# Nanobody variants against a type II toxin-antitoxin system PemK/MazF family toxin

Target, a PemK/MazF family toxin: MYEFGSIVLVPFPFTDLSSEKLRPAVIISSDSLKQDDIIVCFMTSKINRKAPNRMTLEKNKSTGLKTQSDVRFDKIATLSKKIILGELGKVDAELLNKNKRKFFGVFGFR

Starting nanobody, numbered sequentially along the chain: QVKLQESGGGLVQPGGSLRLSCASSVPISRLVVMGWYRQAPGKQRELVAGIMVGNIIIYADSVKGRFTISRDDAKNTVFLQMNSLTTEDTAVYYCNALRVRGTTRHSYWGQGTQVTVSS

Predicted starting complex, target first:
């Protein structure tokens, strides 16, 4: 079951899917059981701690990441659950809440 | 296409309360964020409160402790409970929702509901 805060491997939809590039993404939707779709924020290993719409996650057992990575709150997509290749780990709900202004900043929130 | 319908505005005395509602034509579980903005005469529209899936909530500093945003997924409705109102809260209040289809963001606005705080 893929829930809010789950880190999953998915194809990256901002490029040609025929030459697919897999990326970790954080699920930000909570209604996964009632719908075929999920809403995610993509991640990148290109760290930028000064970017206003990013949250850095560590390589550890909880996240399942192979390298330190940024969650990009500005890279949002709605995807089918059918394209999920696996779950790596989870983001701590408290950490997401601490970074909520970065997420809401996508909507011009100060 | 998402249609948002605000209700609950009106005239109230300082210190009073109002509850605004925003009904959505689609399940609000499919909306990334819903929120309330307000616009006073001669001023720019400003964010009042926002709520995302999982009940992560944010408020403008000017309304913290007085206003409460909430959602009812079964009714497809978001609420704004406004307590301890002052004349500075007089504005048109707009409901806003963000929907993401694929990688494309769409923003939807209601028509607004007037809130007037006056003795």
């Amino acid at each position: 079951m893929y829930e809010f805060g789950s880190i999953v491997l998915v194809p990256f939809p901002f490029t040609d899917l025929s030459s697919e590039k897999l990326r970790p993404a954080v699920i930000i939707s909570s209604d996964s059981l009632k719908q075929d779709d999920i809403i995610v924020c993509f991640m990148t290993s290109k760290i930028n701690r000064k970017a206003p719409n990013r949250m850095t996650l560590e390589k550890n057992k909880s996240t399942g990441l192979k390298t330190q990575s940024d969650v990009r709150f500005d890279k949002i997509a709605t995807l089918s659950k059918k394209i999920i290749l696996g779950e790596l780990g989870k983001v701590d709900a408290e950490l997401l809440n601490k970074n909520k202004r970065k997420f809401f900043g996508v909507f011009g929130f100060r | 296409q998402v249609k948002l319908q605000e209700s609950g505005g009106g005239l109230v005395q300082p210190g009073g309360s109002l509850r605004l509602s925003c009904a959505s034509s689609v399940p609000i579980s499919r909306l990334v964020v819903m929120g309330w903005y307000r616009q006073a005469p001669g001023k720019q529209r400003e964010l009042v409160a926002g709520i995302m899936v999982g009940n992560i909530i944010i408020y403008a500093d000017s309304v913290k402790g007085r206003f409460t945003i909430s959602r009812d997924d079964a009714k497809n409705t978001v609420f704004l409970q406004m307590n301890s109102l002052t004349t500075e809260d007089t504005a048109v209040y707009y409901c806003n929702a963000l929907r993401v289809r694929g990688t494309t963001r769409h923003s939807y606005w209601g028509q607004g509901t007037q809130v007037t705080v006056s003795s």

All structures and outcomes came from a model that predicts and scores interfaces; none was measured.

## Trial 1: Thr103Val

Binder Thr103, which lay in CDR3 against target Pro13 and Phe14, was changed to valine. The variant ranked about level with the starting design, which remained the baseline. Valine touched only Phe14, and the hydrogen bond to target Gln35 passed from binder Ser29 to Arg30. The two side chains are similar in shape, so the threonine hydroxyl appeared dispensable.

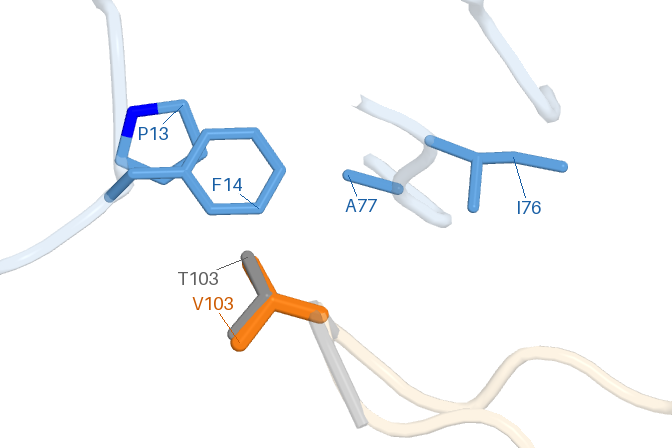
Thr103Val, with the old side chain in gray, the new one in orange, and target Pro13, Phe14, Ile76 and Ala77 in blue. In every panel, a dashed line is a polar contact in that particular model; only those that persist from model to model count as bonds in the text.

## Trial 2: Val32Tyr

Tyrosine replaced binder Val32, a CDR1 residue resting on target Ile39 and Phe103. The variant scored far below the baseline, and no reliable binding arrangement was predicted. This hydrophobic site probably lacked room for a large ring with a polar tip.

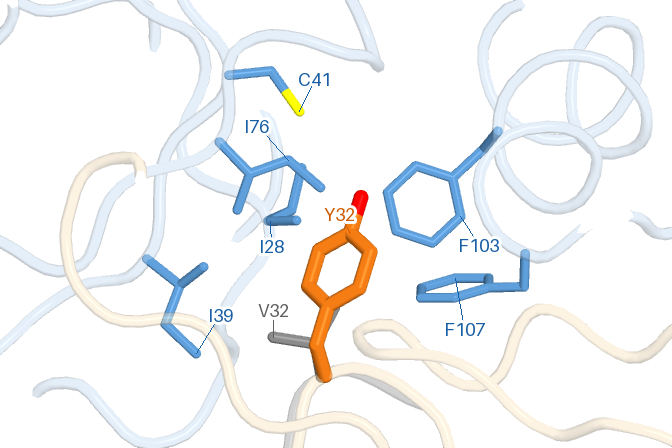
Val32Tyr laid onto the baseline pose, near target Ile28, Ile39, Ile76, Phe103 and Phe107.

## Trial 3: Ser29Thr

In CDR1, binder Ser29, which hydrogen-bonded to target Gln35, became threonine. The modelled interaction got stronger, and the edit was carried forward. Threonine kept that bond. Elsewhere, binder Gly54 gained a backbone hydrogen bond with target Ile28, while binder Ile58 lost contact with target Phe109. The added methyl group may have steadied the loop while preserving the hydroxyl.

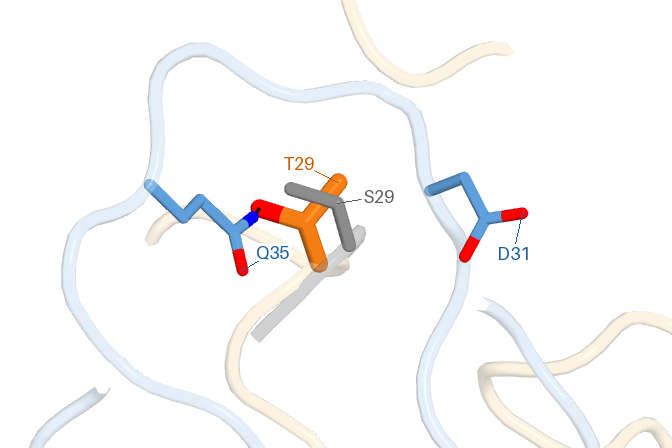
Ser29Thr beside target Asp31 and Gln35.

## Trial 4: Val53Tyr and Thr103Phe

Aromatic residues replaced binder Val53, which touched target Ser29 from CDR2, and binder Thr103, which met target Pro13 and Phe14. The pair ranked worse than the baseline. The tyrosine reached target Phe4, Ser29 and Ser30, and the phenylalanine reached target Phe14, Phe42 and Ala77, but binder Gly54 lost its backbone bond. The extra bulk may have displaced the loops, although neither edit was tested alone.

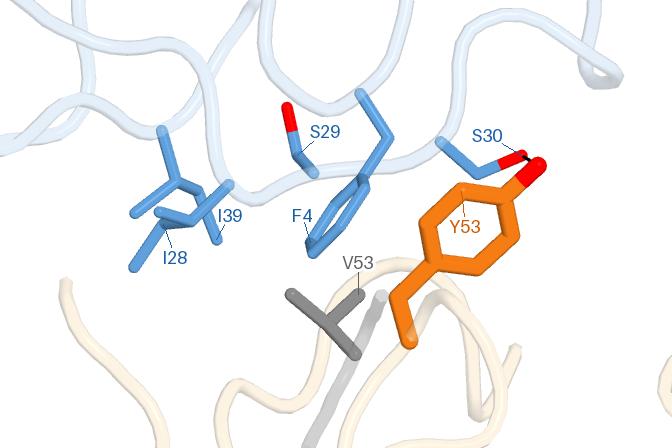
Val53Tyr among target Phe4, Ile28, Ser29, Ser30 and Ile39.

## Trial 5: Gly54Tyr

Binder Gly54, whose backbone bonded to that of target Ile28, was changed to tyrosine. This CDR2 variant ranked far worse. The ring settled against target Phe4 and Ser30, and the backbone bond disappeared. Having no side chain, glycine probably allowed a close approach or a loop shape that tyrosine could not reproduce.

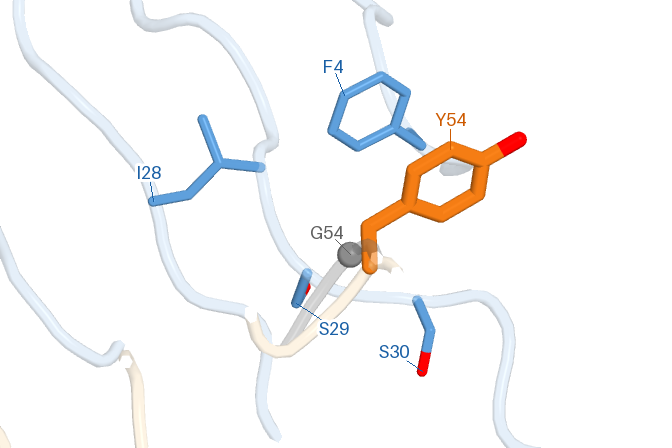
Gly54Tyr next to target Phe4, Ile28, Ser29 and Ser30.

## Trial 6: Gly54Ala and Ile58Glu

Alanine replaced binder Gly54, the backbone partner of target Ile28, and glutamate replaced CDR2 Ile58, which leaned on target Arg101 and Phe104. The variant scored below the baseline. Ala54 touched target Phe4 but lacked the backbone bond. Glu58 kept the packing partners of isoleucine and formed salt bridges with target Lys100 and Arg101, and binder Asp61 also paired with Arg101. These charge pairs may not have repaid the lost bond or the cost of partly burying a carboxylate.

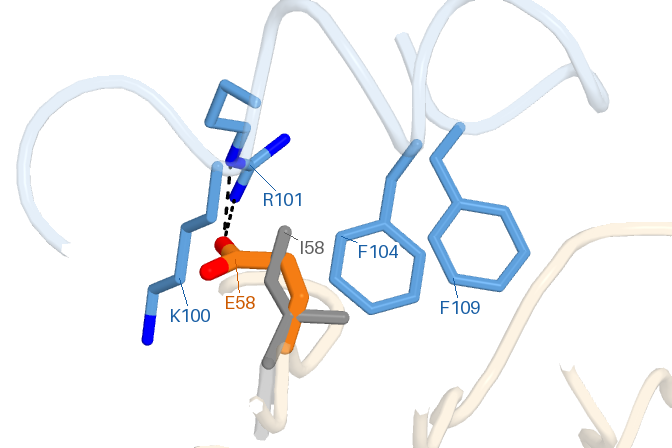
Ile58Glu with target Lys100, Arg101, Phe104 and Phe109.

## Trial 7: Val53Ala and Arg105Pro

Binder Val53, in contact with target Ser29, was shortened to alanine, and CDR3 Arg105, which only grazed target Asp74, Val106 and Phe107, became proline. The combination ranked better and became the baseline. Ala53 fitted against target Phe4, Ser29 and Ser30, whereas Pro105 made no lasting contact. Binder Met52 gained target Phe4 and binder Ile58 gained target Lys100 and Phe109, although the Gly54 backbone bond was lost. Alanine may have seated CDR2 more snugly, or proline may have stiffened CDR3; the trial did not separate them.

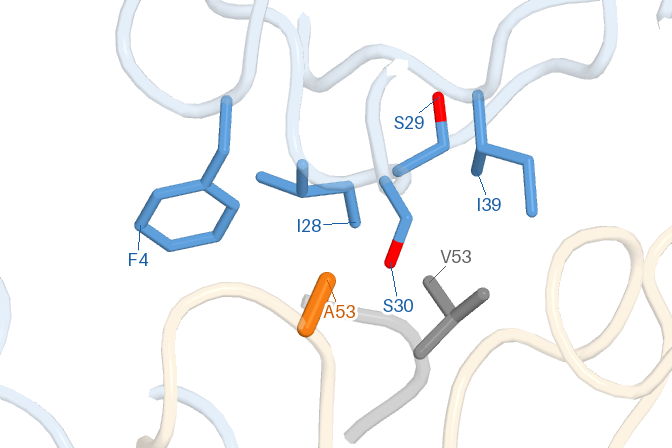
Val53Ala among target Phe4, Ile28, Ser29, Ser30 and Ile39.

## Trial 8: Val100Lys

Lysine replaced binder Val100 in CDR3, which lay against target Ile76 and Ala77 and hydrogen-bonded through its backbone to target Thr78. The modelled interaction became much weaker, and the nanobody could not be placed with confidence. A long, charged side chain probably suited this nonpolar patch poorly.

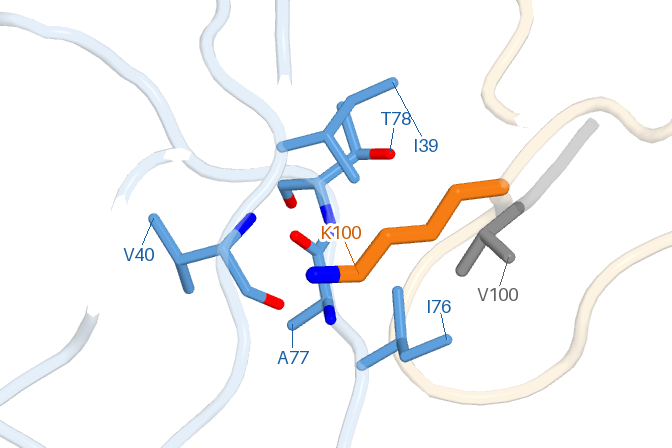
Val100Lys overlaid on the baseline pose, near target Ile39, Ile76, Ala77 and Thr78.

## Trial 9: Ala53Lys and Val100Arg

Binder Ala53, beside target Phe4, Ser29 and Ser30, became lysine, while binder Val100, on the target strand from Ile76 to Thr78, became arginine. This variant scored far below the baseline and yielded no dependable model of the complex. Both edits put bulk and positive charge where small nonpolar groups had fitted, and either could have been responsible.

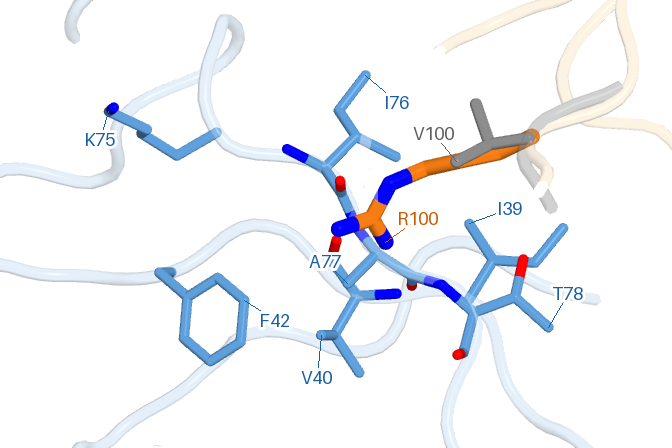
Val100Arg laid onto the baseline pose, near target Ile39, Phe42, Lys75, Ile76, Ala77 and Thr78.

## Trial 10: Val100Trp

Binder Val100, with its contacts to target Ile76, Ala77 and Thr78, was next exchanged for tryptophan. The design ranked far worse, and its position on the target was uncertain. Because tryptophan is uncharged and largely hydrophobic, limited space seemed a likelier common explanation than charge for the larger residues tried here.

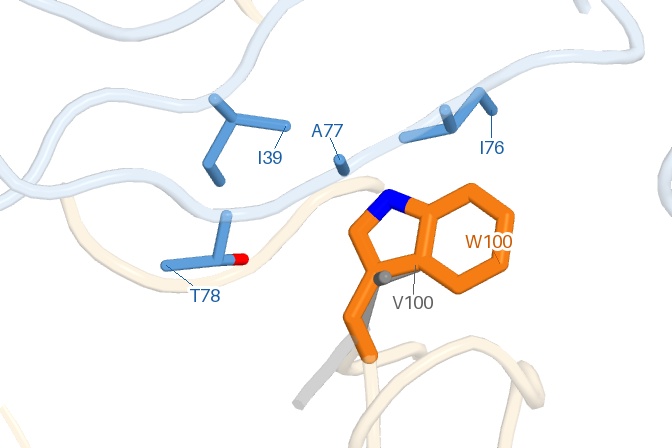
Val100Trp superimposed on the baseline pose, with target Ile39, Ile76, Ala77 and Thr78.

## Trial 11: Thr104Pro and His106Asn

Binder Thr104 and His106, CDR3 residues with no persistent target contact, became proline and asparagine. The modelled interaction weakened. Neither new residue engaged the target, but binder Gly102 lost its backbone hydrogen bond with target Thr78, while binder Pro105 reached target Phe107. One or both edits probably acted indirectly by reshaping the loop, which now held adjacent prolines.

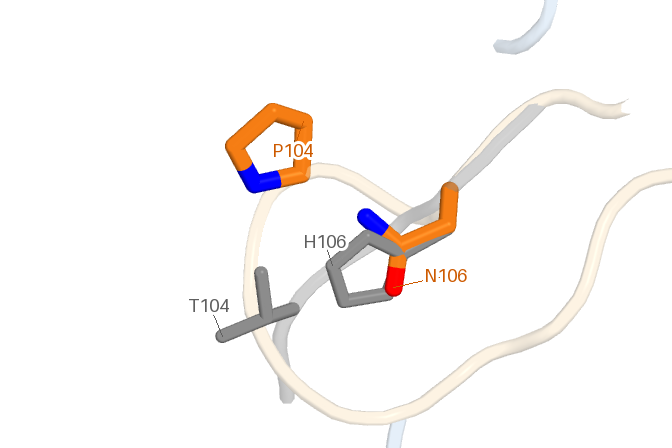
Thr104Pro and His106Asn, with the old binder laid onto the new pose and no target residue close enough to draw.

## Trial 12: Val100Pro and Gly102Asn

Binder Val100 and Gly102 became proline and asparagine. Both had made backbone hydrogen bonds to target Thr78, and the valine had also covered target Ile76 and Ala77. The pair scored far below the baseline. Pro100 touched target Ile39 instead, Asn102 only brushed Ile76, and neither bonded to Thr78. Binder Ile58 also lost target Lys100 and Phe109. Proline lacks an amide hydrogen and asparagine permits fewer backbone shapes than glycine, so either could have disrupted pairing with the target strand.

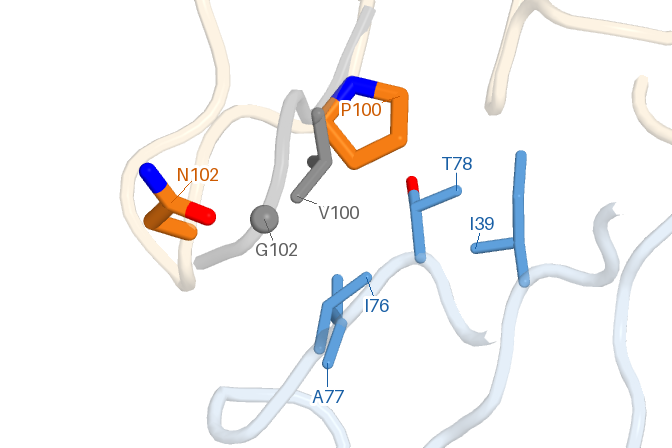
Val100Pro and Gly102Asn beside target Ile39, Ile76, Ala77 and Thr78.

## Trial 13: Tyr59Gly

Binder Tyr59, a CDR2 residue in marginal contact with target Arg101, was reduced to glycine. The ranking was essentially unchanged, and the baseline was retained. The Gly59 backbone hydrogen-bonded to Arg101, and binder Lys64 no longer sat near that residue's like charge. The tyrosine ring appeared to contribute little to the interface.

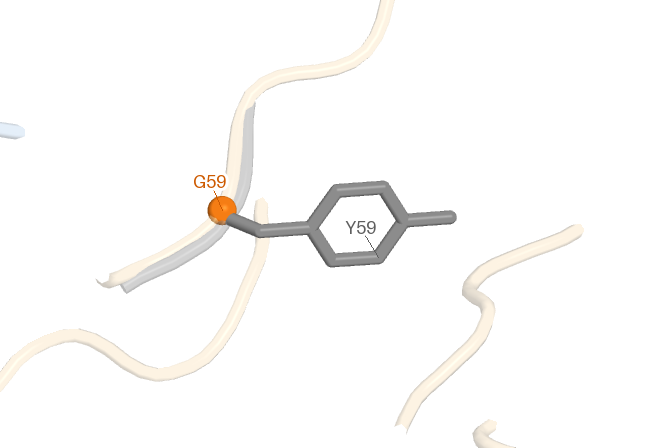
Tyr59Gly, with no target residue near enough to be shown.

## Trial 14: Ile56Gln

Glutamine replaced binder Ile56, which nestled against target Phe4, Asn97 and Lys100 from CDR2. A much weaker modelled interaction resulted, with no trustworthy placement of the binder. Isoleucine had probably shielded the phenylalanine ring and the hydrocarbon stem of the lysine, a role poorly served by a polar amide.

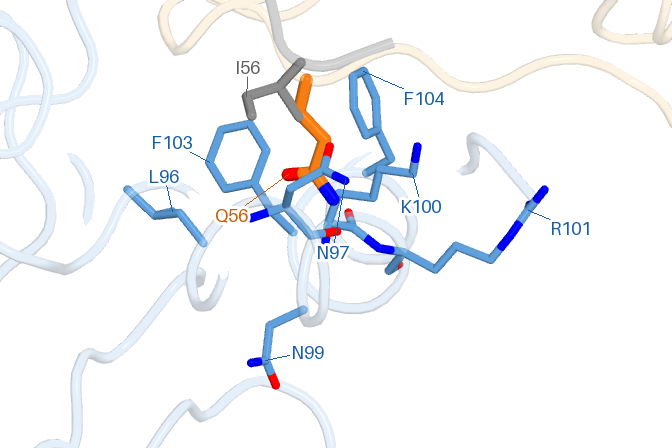
Ile56Gln overlaid on the baseline pose, near target Leu96, Asn97, Lys100, Phe103 and Phe104.

## Trial 15: Gly54Ala and Ile58Glu

The edits of trial 6 were applied to the current baseline, in which binder Gly54 only skimmed target Phe4 and binder Ile58 contacted target Lys100, Phe104 and Phe109. The variant scored about the same as the baseline and was not kept. Ala54 again met Phe4, and Glu58 formed salt bridges with target Lys100 and Arg101 while lying against Arg101 and Phe104. The pair may have cost less here because this baseline had no Gly54 backbone bond to lose.

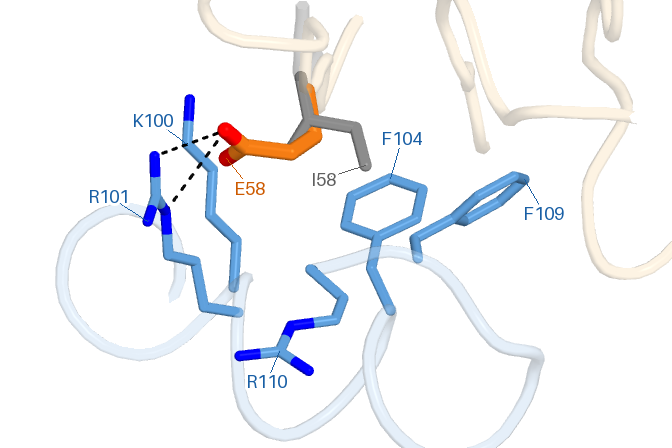
Ile58Glu with target Lys100, Arg101, Phe104, Phe109 and Arg110.

## Trial 16: Val32Ala and Leu98Ile

Binder Val32, which touched target Ile39, Phe103 and Phe107, became alanine, and CDR3 Leu98, which touched target Phe107, became isoleucine. The variant scored above the baseline, and both edits were carried forward. Ala32 made only light contact with target Ile28, Ile39, Ile76 and Phe103. Ile98 spanned target Phe107 and Phe109, and binder Pro105 also reached Phe107, while binder Met52 and Ile56 lost target Phe4 and Asn97, respectively. Less crowding at position 32, broader aromatic contact at position 98, or both could have accounted for the gain.

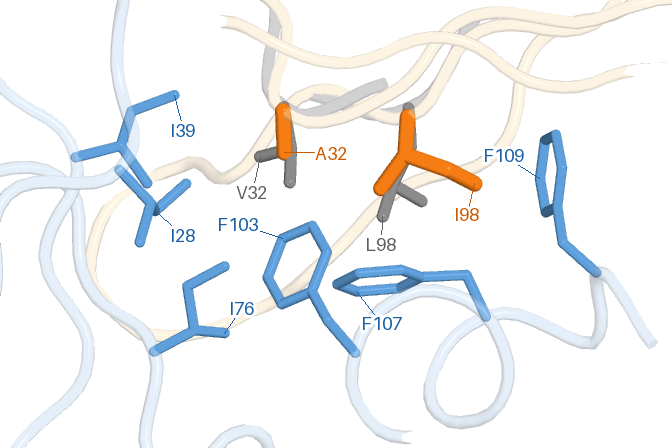
Val32Ala and Leu98Ile among target Ile28, Ile39, Ile76, Phe103, Phe107 and Phe109.

## Trial 17: Thr29Ser and Met52Thr

Binder Thr29, which touched target Ser30 and hydrogen-bonded to target Gln35, reverted to serine, and CDR2 Met52, which lay across target Phe103 and Phe104, became threonine. The design ranked far worse, and no convincing complex was predicted. Serine had been compatible with a defined interface in the starting design, so the larger cost plausibly came from a short, polar residue at position 52 failing to reach the aromatic rings. That edit was not tested alone.

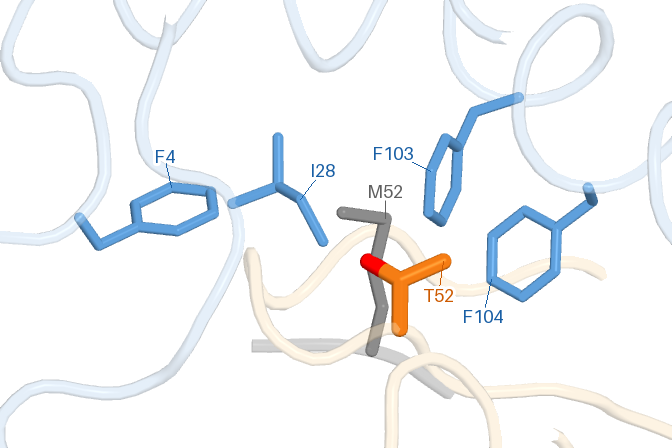
Met52Thr laid onto the baseline pose, near target Phe4, Ile28, Phe103 and Phe104.

## Final design: Ser29Thr, Val32Ala, Val53Ala, Leu98Ile and Arg105Pro

The design from trial 16 was the best overall. It ranked far better than the start, and its interface was predicted with confidence.

Final nanobody: QVKLQESGGGLVQPGGSLRLSCASSVPITRLAVMGWYRQAPGKQRELVAGIMAGNIIIYADSVKGRFTISRDDAKNTVFLQMNSLTTEDTAVYYCNAIRVRGTTPHSYWGQGTQVTVSS

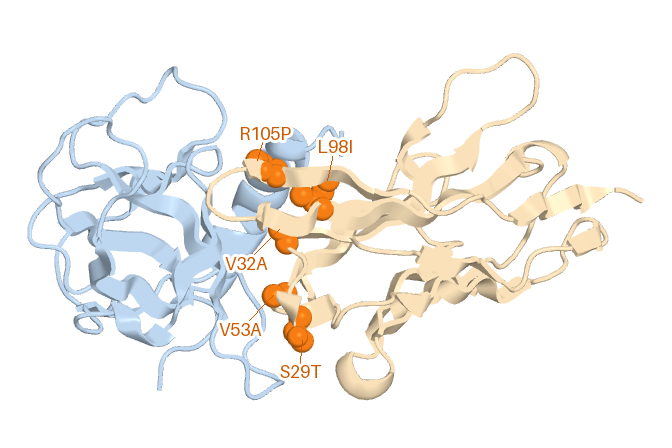
The final complex, with the target in pale blue, the binder in pale orange and side chains that differ from the start as orange spheres.

## What the predictions favored

The predictions favored a hydrophobic binder surface over target Phe103, Phe104, Phe107 and Phe109, supplied by binder Val33, Met52, Ile58 and Ile98 with framework Tyr37 and Leu47. Nearby, binder position 56 called for a nonpolar side chain against target Phe4 and Lys100. In CDR3, compact Val100 and flexible Gly102 suited backbone pairing with target Thr78. Threonine was preferred to serine at binder position 29, facing target Gln35. Small residues fitted best at binder positions 32, 53 and 54, although the alanines at 32 and 53 each arrived with a second edit.

The predictions argued against tyrosine at binder positions 32 and 54, large or charged residues at 100, a polar residue at 56 and probably at 52, and CDR3 changes that broke the backbone pairing. Added salt bridges brought no net gain in the variants that formed them; close nonpolar fit appeared to matter more.